# Reading a nanobody interface on SufE

An aspartate near the N-terminus of the target places a negative charge beside a patch of methionine, leucine and phenylalanine side chains. The target is the Fe-S metabolism associated protein SufE from Gallaecimonas, and the binder is a nanobody. Every structure, contact and outcome described here is computed rather than measured.

Target sequence: MSLFDDFAAERHFEGRTRFLLGLARSLPALADRQPEDQVSGCEAKTWLRVAVVDDKLDLHGDSEARIVKGLMALLFSLYQGQPLALARHIDARAEFERVGLAQFLSPSRANGLYAMLAKIHGELD

Starting nanobody: QLQLVESGGGLVQAGGSMRLSCAASRNISTLYVGWHRQAPGKQRELVAKIFSEIITYADSVKGRFTISRDNTKNTVYLQMNSLKVEDTAVYYCAAKIVTYPLPYWGQGTQVTVSS

Backbone model:
Amino acid sequence: MSLFDDFAAERHFEGRTRFLLGLARSLPALADRQPEDQVSGCEAKTWLRVAVVDDKLDLHGDSEARIVKGLMALLFSLYQGQPLALARHIDARAEFERVGLAQFLSPSRANGLYAMLAKIHGELD
Amino acid sequence: QLQLVESGGGLVQAGGSMRLSCAASRNISTLYVGWHRQAPGKQRELVAKIFSEIITYADSVKGRFTISRDNTKNTVYLQMNSLKVEDTAVYYCAAKIVTYPLPYWGQGTQVTVSS
Repeated sequence: MSLFDDFAAERHFEGRTRFLLGLARSLPALADRQPEDQVSGCEAKTWLRVAVVDDKLDLHGDSEARIVKGLMALLFSLYQGQPLALARHIDARAEFERVGLAQFLSPSRANGLYAMLAKIHGELD
Repeated sequence: QLQLVESGGGLVQAGGSMRLSCAASRNISTLYVGWHRQAPGKQRELVAKIFSEIITYADSVKGRFTISRDNTKNTVYLQMNSLKVEDTAVYYCAAKIVTYPLPYWGQGTQVTVSS
């Protein structure tokens, strides 16, 4: 069961948008937002906290834009709870390309997606 | 932890109907939920899935099977009509917390369609 495959299965712009907005409902709110959680390069105010608990990623985040929350949920579907050793080798860019996610997004949204990805990998390297 | 318990399986004659239930241990409104089946000697295959407003069916069951959910009971259903011998399988409920990589599986319920 892959969310990326489900995104790819939506053949129309409206269906893909609805899918991402639906994912946003699955992202719990981040109640105690901190300045260091802010993601540079996102047009909408966006918070991503990348923590490590018992050698596994512990991700939390929020955004003022629902579509960005949906993108964050997609990222979390790859990384959440993964041991750091395995997470280093996750090729999220390959998944974005495989399913046409990067091409679907506006340049602003794509920049935000890659900024969030870079923040996650910043804790891995 | 998410626990899933299937029920409603059993023996039914071809042409008959049966409803499977999958009770979840937590709220299902934001879960990615599906029914899969595995016939003897076959690989497990998707039957139906529901996420948000999107429902998908395998081609072999379209028009005969209906997936639905009742969020107040934390339960997902599979209504199976016009059953065929080929529908004989163990039926599994699967659910995924969207923001986590791995799904949870129920124990399965046997459906046997006799001619």

Numbering is sequential along each chain and follows no antibody scheme. In the starting model, the binder's Y32 and K49 meet that aspartate, D6. CDR2 also lies against target F19, G22, L23 and R25, while CDR3 reaches the stretch from A73 to Q82. Each variant is made from, and compared with, the running best, which is initially the starting nanobody.

## 1. What does F51R do in CDR2?

F51R comes out far behind in the prediction. The binder's phenylalanine rests against target G22 and L23, whereas the arginine variant cannot be placed reliably. A charged, flexible side chain is probably a poor substitute for a ring on this nonpolar surface.

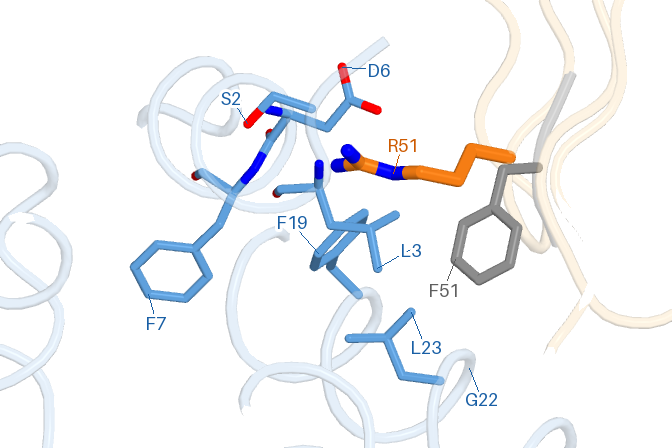
F51R laid onto the earlier pose, with the old side chain gray, the new one orange and target residues, including F19, G22 and L23, blue. These views use one predicted model apiece and draw its polar contacts as dashes; the text goes by what most predictions agree on, which may be fewer bonds.

## 2. How does T99W fare in CDR3?

T99W scores below the running best. Threonine sits against target A73 and F76, and with tryptophan the binding geometry becomes uncertain. The indole may be too bulky to lie so close to the helix.

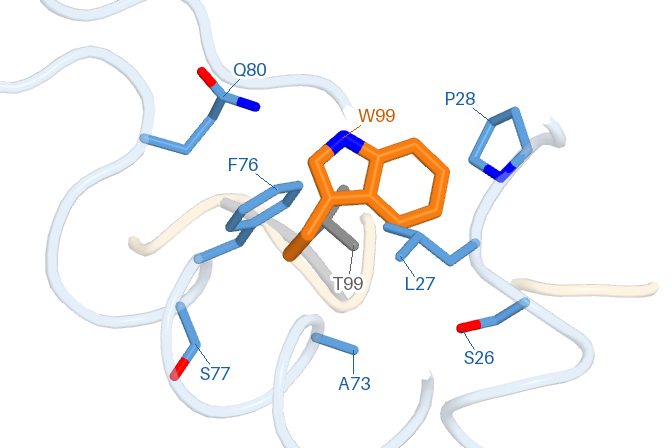
T99W beside target S26, A73, F76 and S77.

## 3. What follows from S52K in CDR2?

S52K is disfavored by the calculation. Serine hydrogen-bonds to target R25, but the lysine variant yields no dependable arrangement. Replacing a small hydroxyl with a positive charge next to an arginine plausibly introduces repulsion.

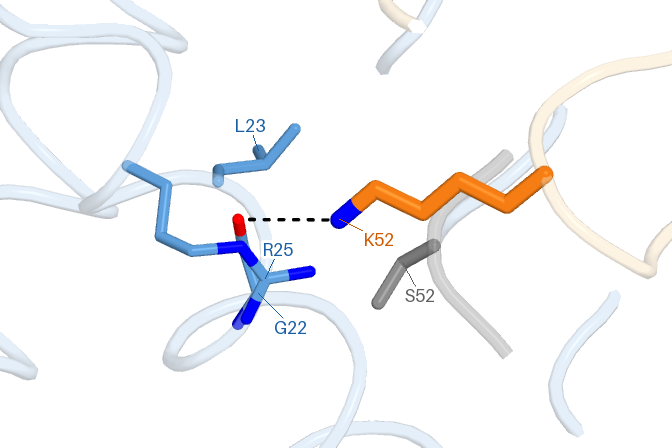
S52K near target G22, L23 and R25.

## 4. Where does K96R leave the design?

K96R leaves it behind in the prediction. This CDR3 lysine lies against target L3, and the variant's placement is unclear. Since the charge is retained, arginine's broader head may be the difficulty.

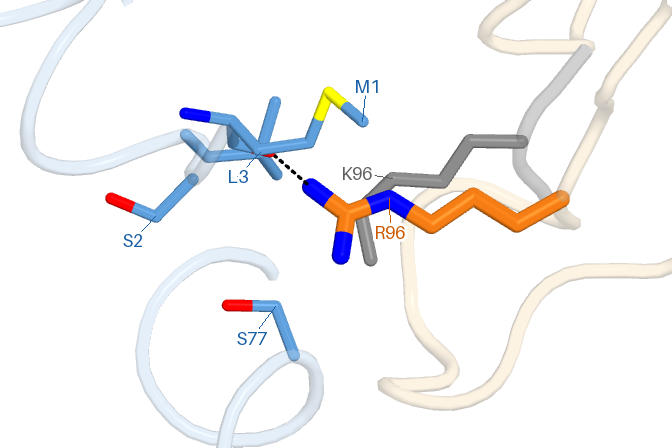
K96R with target M1, S2, L3 and S77.

## 5. What does T30I do in CDR1?

T30I is predicted to be strongly deleterious. Threonine only grazes target R25 and S26, and the isoleucine variant has no trustworthy placement. Such light contacts do not explain so large an effect.

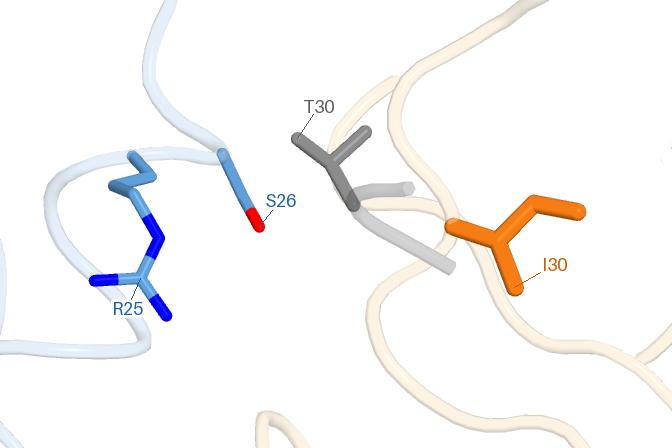
T30I laid onto the earlier pose near target R25 and S26.

## 6. How does L102N fare in CDR3?

L102N comes out ahead in the prediction and becomes the running best. Neither residue makes a consistent target contact, and binder K96 loses its packing against target L3, so the contacts offer no explanation. A polar side chain may simply suit this part of the loop.

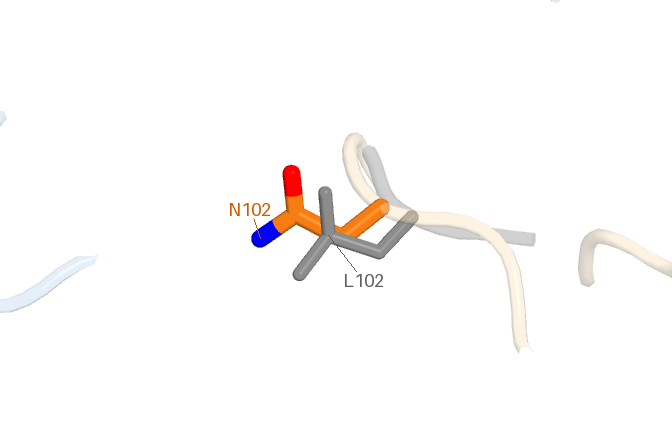
L102N, with no target residue close enough to be drawn.

## 7. What follows from Y32N in CDR1?

Y32N scores far below the running best. Tyrosine nestles against target M1, L3 and D6 and hydrogen-bonds to D6; with asparagine, no convincing complex emerges. Asparagine can form hydrogen bonds too, but probably lacks the reach and surface needed here.

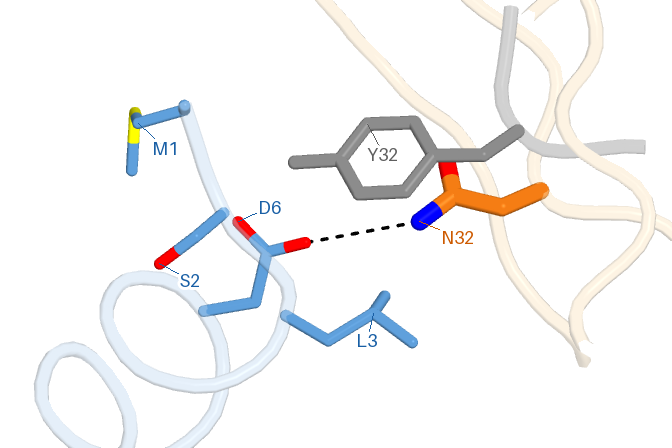
Y32N facing target M1, S2, L3 and D6.

## 8. What is the effect of P101T in CDR3?

The calculation strongly disfavors P101T. Proline touches target S77, L78, Q80 and Q82, where a helix gives way to a loop, and the threonine variant finds no reliable position. Its branched side chain may fit poorly there or alter the shape of CDR3.

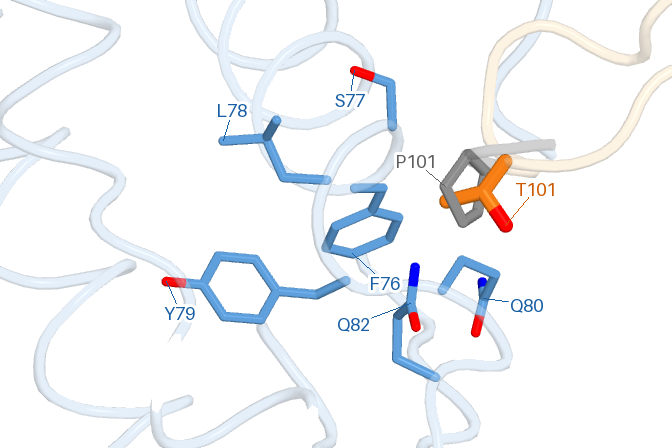
P101T beside target S77, L78, Q80 and Q82.

## 9. What does T56R do in CDR2?

T56R is predicted to be beneficial and joins L102N in the running best. Threonine has no lasting target contact, while arginine forms a salt bridge with target E10. Its length and charge probably let it reach the acidic edge of the site. Elsewhere, binder I54 regains its starting contact with target F19, and binder P101 loses touch with target Q80.

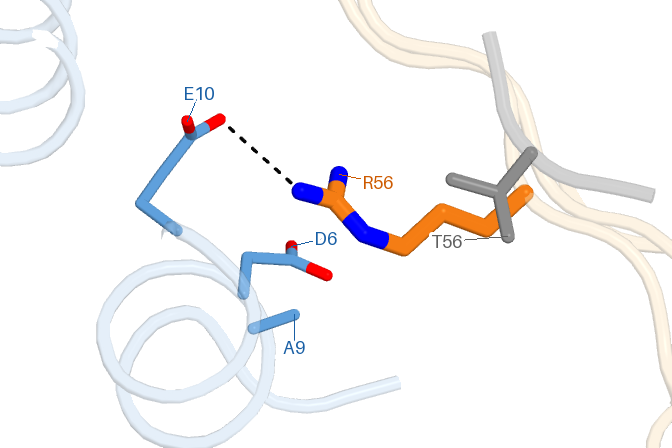
T56R near target D6, A9 and E10.

## 10. How does P101A fare in CDR3?

P101A scores above the running best and is carried forward with L102N and T56R. Proline at this stage lies against target S77, L78 and Q82. Alanine keeps the Q82 contact and makes a backbone-to-backbone hydrogen bond with target Q80. Binder N102 also gains a hydrogen bond to Q82, although binder V98 leaves target S26.

Replacing proline frees a backbone NH and relaxes the chain, but threonine does that too. Alanine's small size is therefore a likely part of the explanation, letting the backbones approach each other.

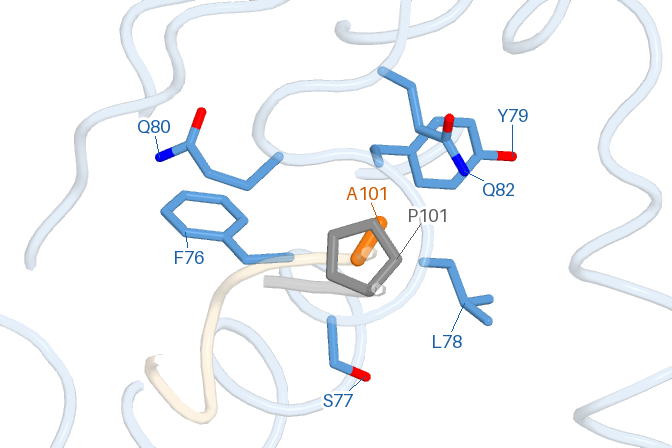
P101A beside target S77, L78, Q80 and Q82.

## 11. Where does A95G leave the design?

A95G falls behind in the prediction. Both residues, at the base of CDR3, merely brush target M1, so the contacts do not account for the difference. Glycine may loosen the loop.

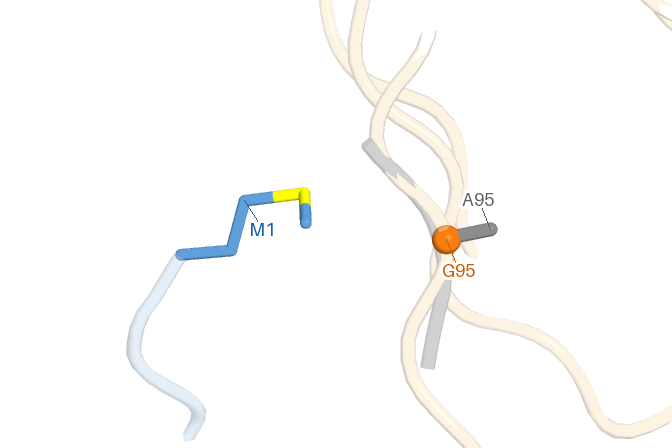
A95G near target M1.

## 12. What is the effect of Y32F in CDR1?

Y32F is strongly disfavored by the calculation. Tyrosine covers target M1, L3 and D6, and the phenylalanine variant cannot be positioned with confidence despite keeping the ring. Only the hydroxyl is removed, which suggests that its hydrogen bond to D6 matters greatly.

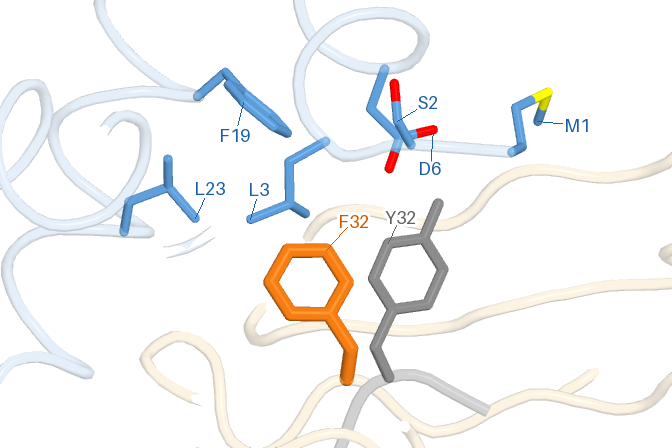
Y32F with target M1, L3, D6, F19 and L23.

## 13. What follows from P103L in CDR3?

P103L comes out far behind in the prediction. Proline skims target M1, and leucine packs against it more fully. Binder V98 returns to target S26, but the hydrogen bond from binder N102 to target Q82 disappears. Proline may hold the loop in a shape that is worth more than the added packing.

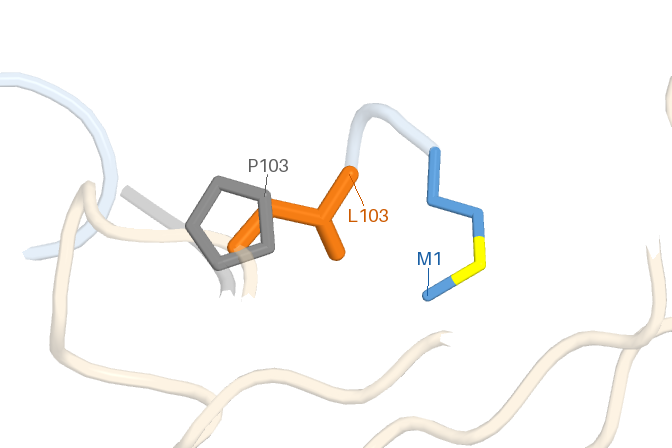
P103L next to target M1.

## 14. What does Y100W do in CDR3?

Y100W is predicted to be roughly neutral, and the running best keeps tyrosine. Tyrosine leans on target Q80; tryptophan covers Q80 and G81, and binder V98 again meets target S26. Either aromatic side chain seems to suit this target loop, with no evident reward for extra surface.

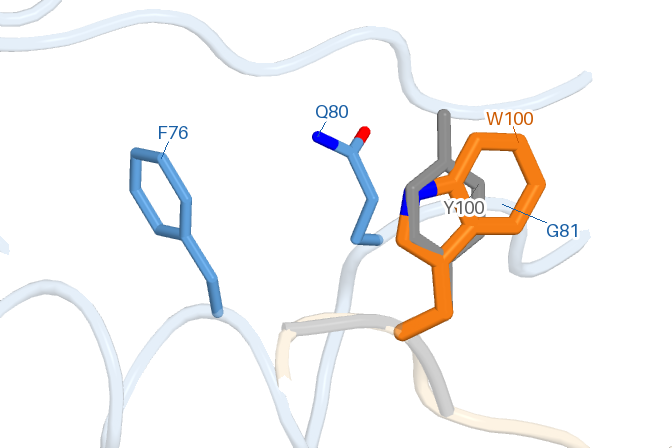
Y100W beside target F76, Q80 and G81.

## 15. How does T99S fare in CDR3?

T99S scores far below the running best. Threonine now contacts target S26 and A73, while serine retains only A73. The missing methyl group probably helps fill the space between them. Together with T99W, this suggests a narrow tolerance for size.

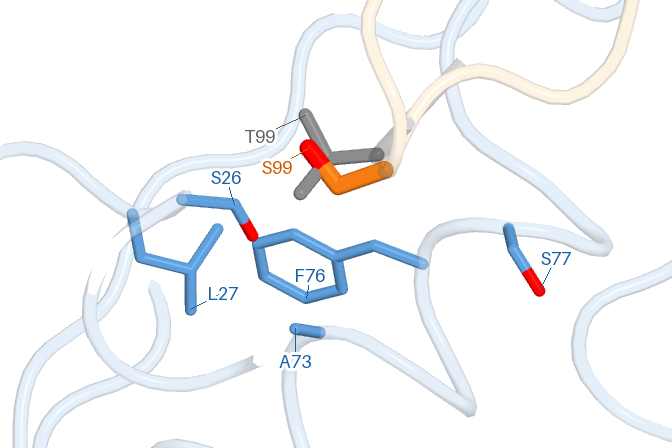
T99S among target S26, L27, A73, F76 and S77.

## 16. What is the effect of I54L in CDR2?

I54L comes out about level in the prediction and is not kept. Isoleucine rests on target F19, whereas leucine lies against target D6, and binder F51 loses a contact it has acquired with target L3. The position appears to tolerate either isomer despite their different packing.

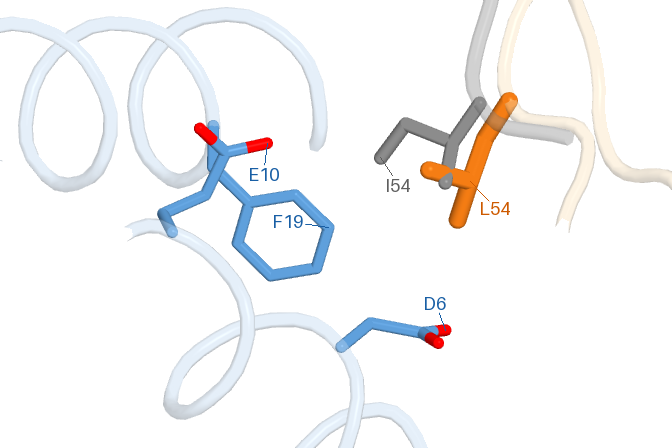
I54L near target D6, E10 and F19.

## 17. Where does Y100L leave the design?

Y100L is predicted to be strongly deleterious. The CDR3 tyrosine lies against target Q80, and the leucine variant gives no dependable complex. Since tryptophan is tolerated, a flat ring, perhaps with a polar group, seems to matter more than hydrophobicity alone.

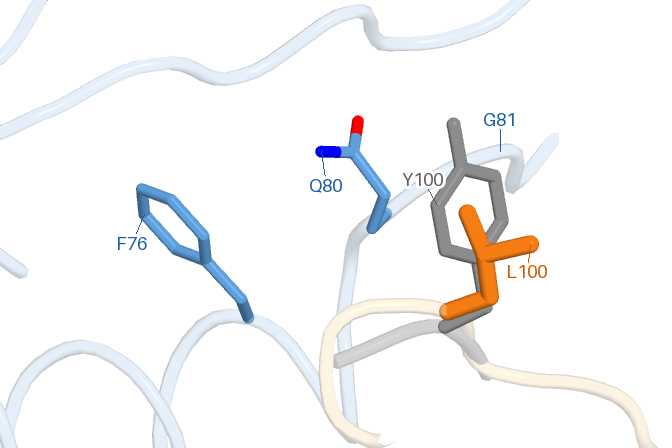
Y100L beside target F76, Q80 and G81.

## What this target wants from a binder

The overall best design is the variant from trial 10, carrying L102N, T56R and P101A. It scores far above the start, and its interface is predicted with confidence.

Final nanobody: QLQLVESGGGLVQAGGSMRLSCAASRNISTLYVGWHRQAPGKQRELVAKIFSEIIRYADSVKGRFTISRDNTKNTVYLQMNSLKVEDTAVYYCAAKIVTYANPYWGQGTQVTVSS

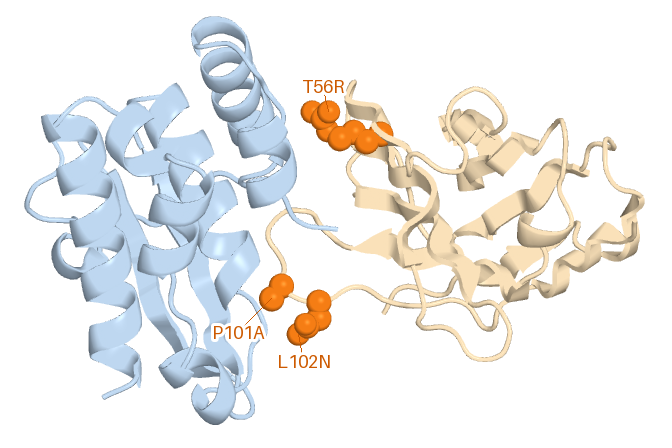
The whole final complex, with the target pale blue, the binder pale orange and the side chains that differ from the start as orange spheres.

Around target M1, L3 and D6, the predictions favor packing combined with polar partners for the aspartate. Binder position 32 calls for tyrosine, hydroxyl included. Binder K49 forms a salt bridge with D6 and framework H36 touches M1, although neither is varied.

In CDR2, they favor phenylalanine at 51, against target L3 and L23, and accept isoleucine or leucine at 54. Arginine is preferred to threonine at 56. It lies against target A9 in the final model, so its earlier salt bridge to E10 may not be a fixed feature.

In CDR3, they favor threonine at 99 against target S26 and A73, and tyrosine or tryptophan at 100 against target Q80. A small alanine at 101 goes with backbone pairing to Q80, and asparagine at 102 then hydrogen-bonds to target Q82.

The calculations argue against positive charge at binder positions 51 and 52, a much larger or a smaller residue at 99, leucine at 100 and threonine at 101. They also favor keeping binder T30, A95, K96 and P103 over the replacements tried, so a residue with little target contact should not be assumed free to change.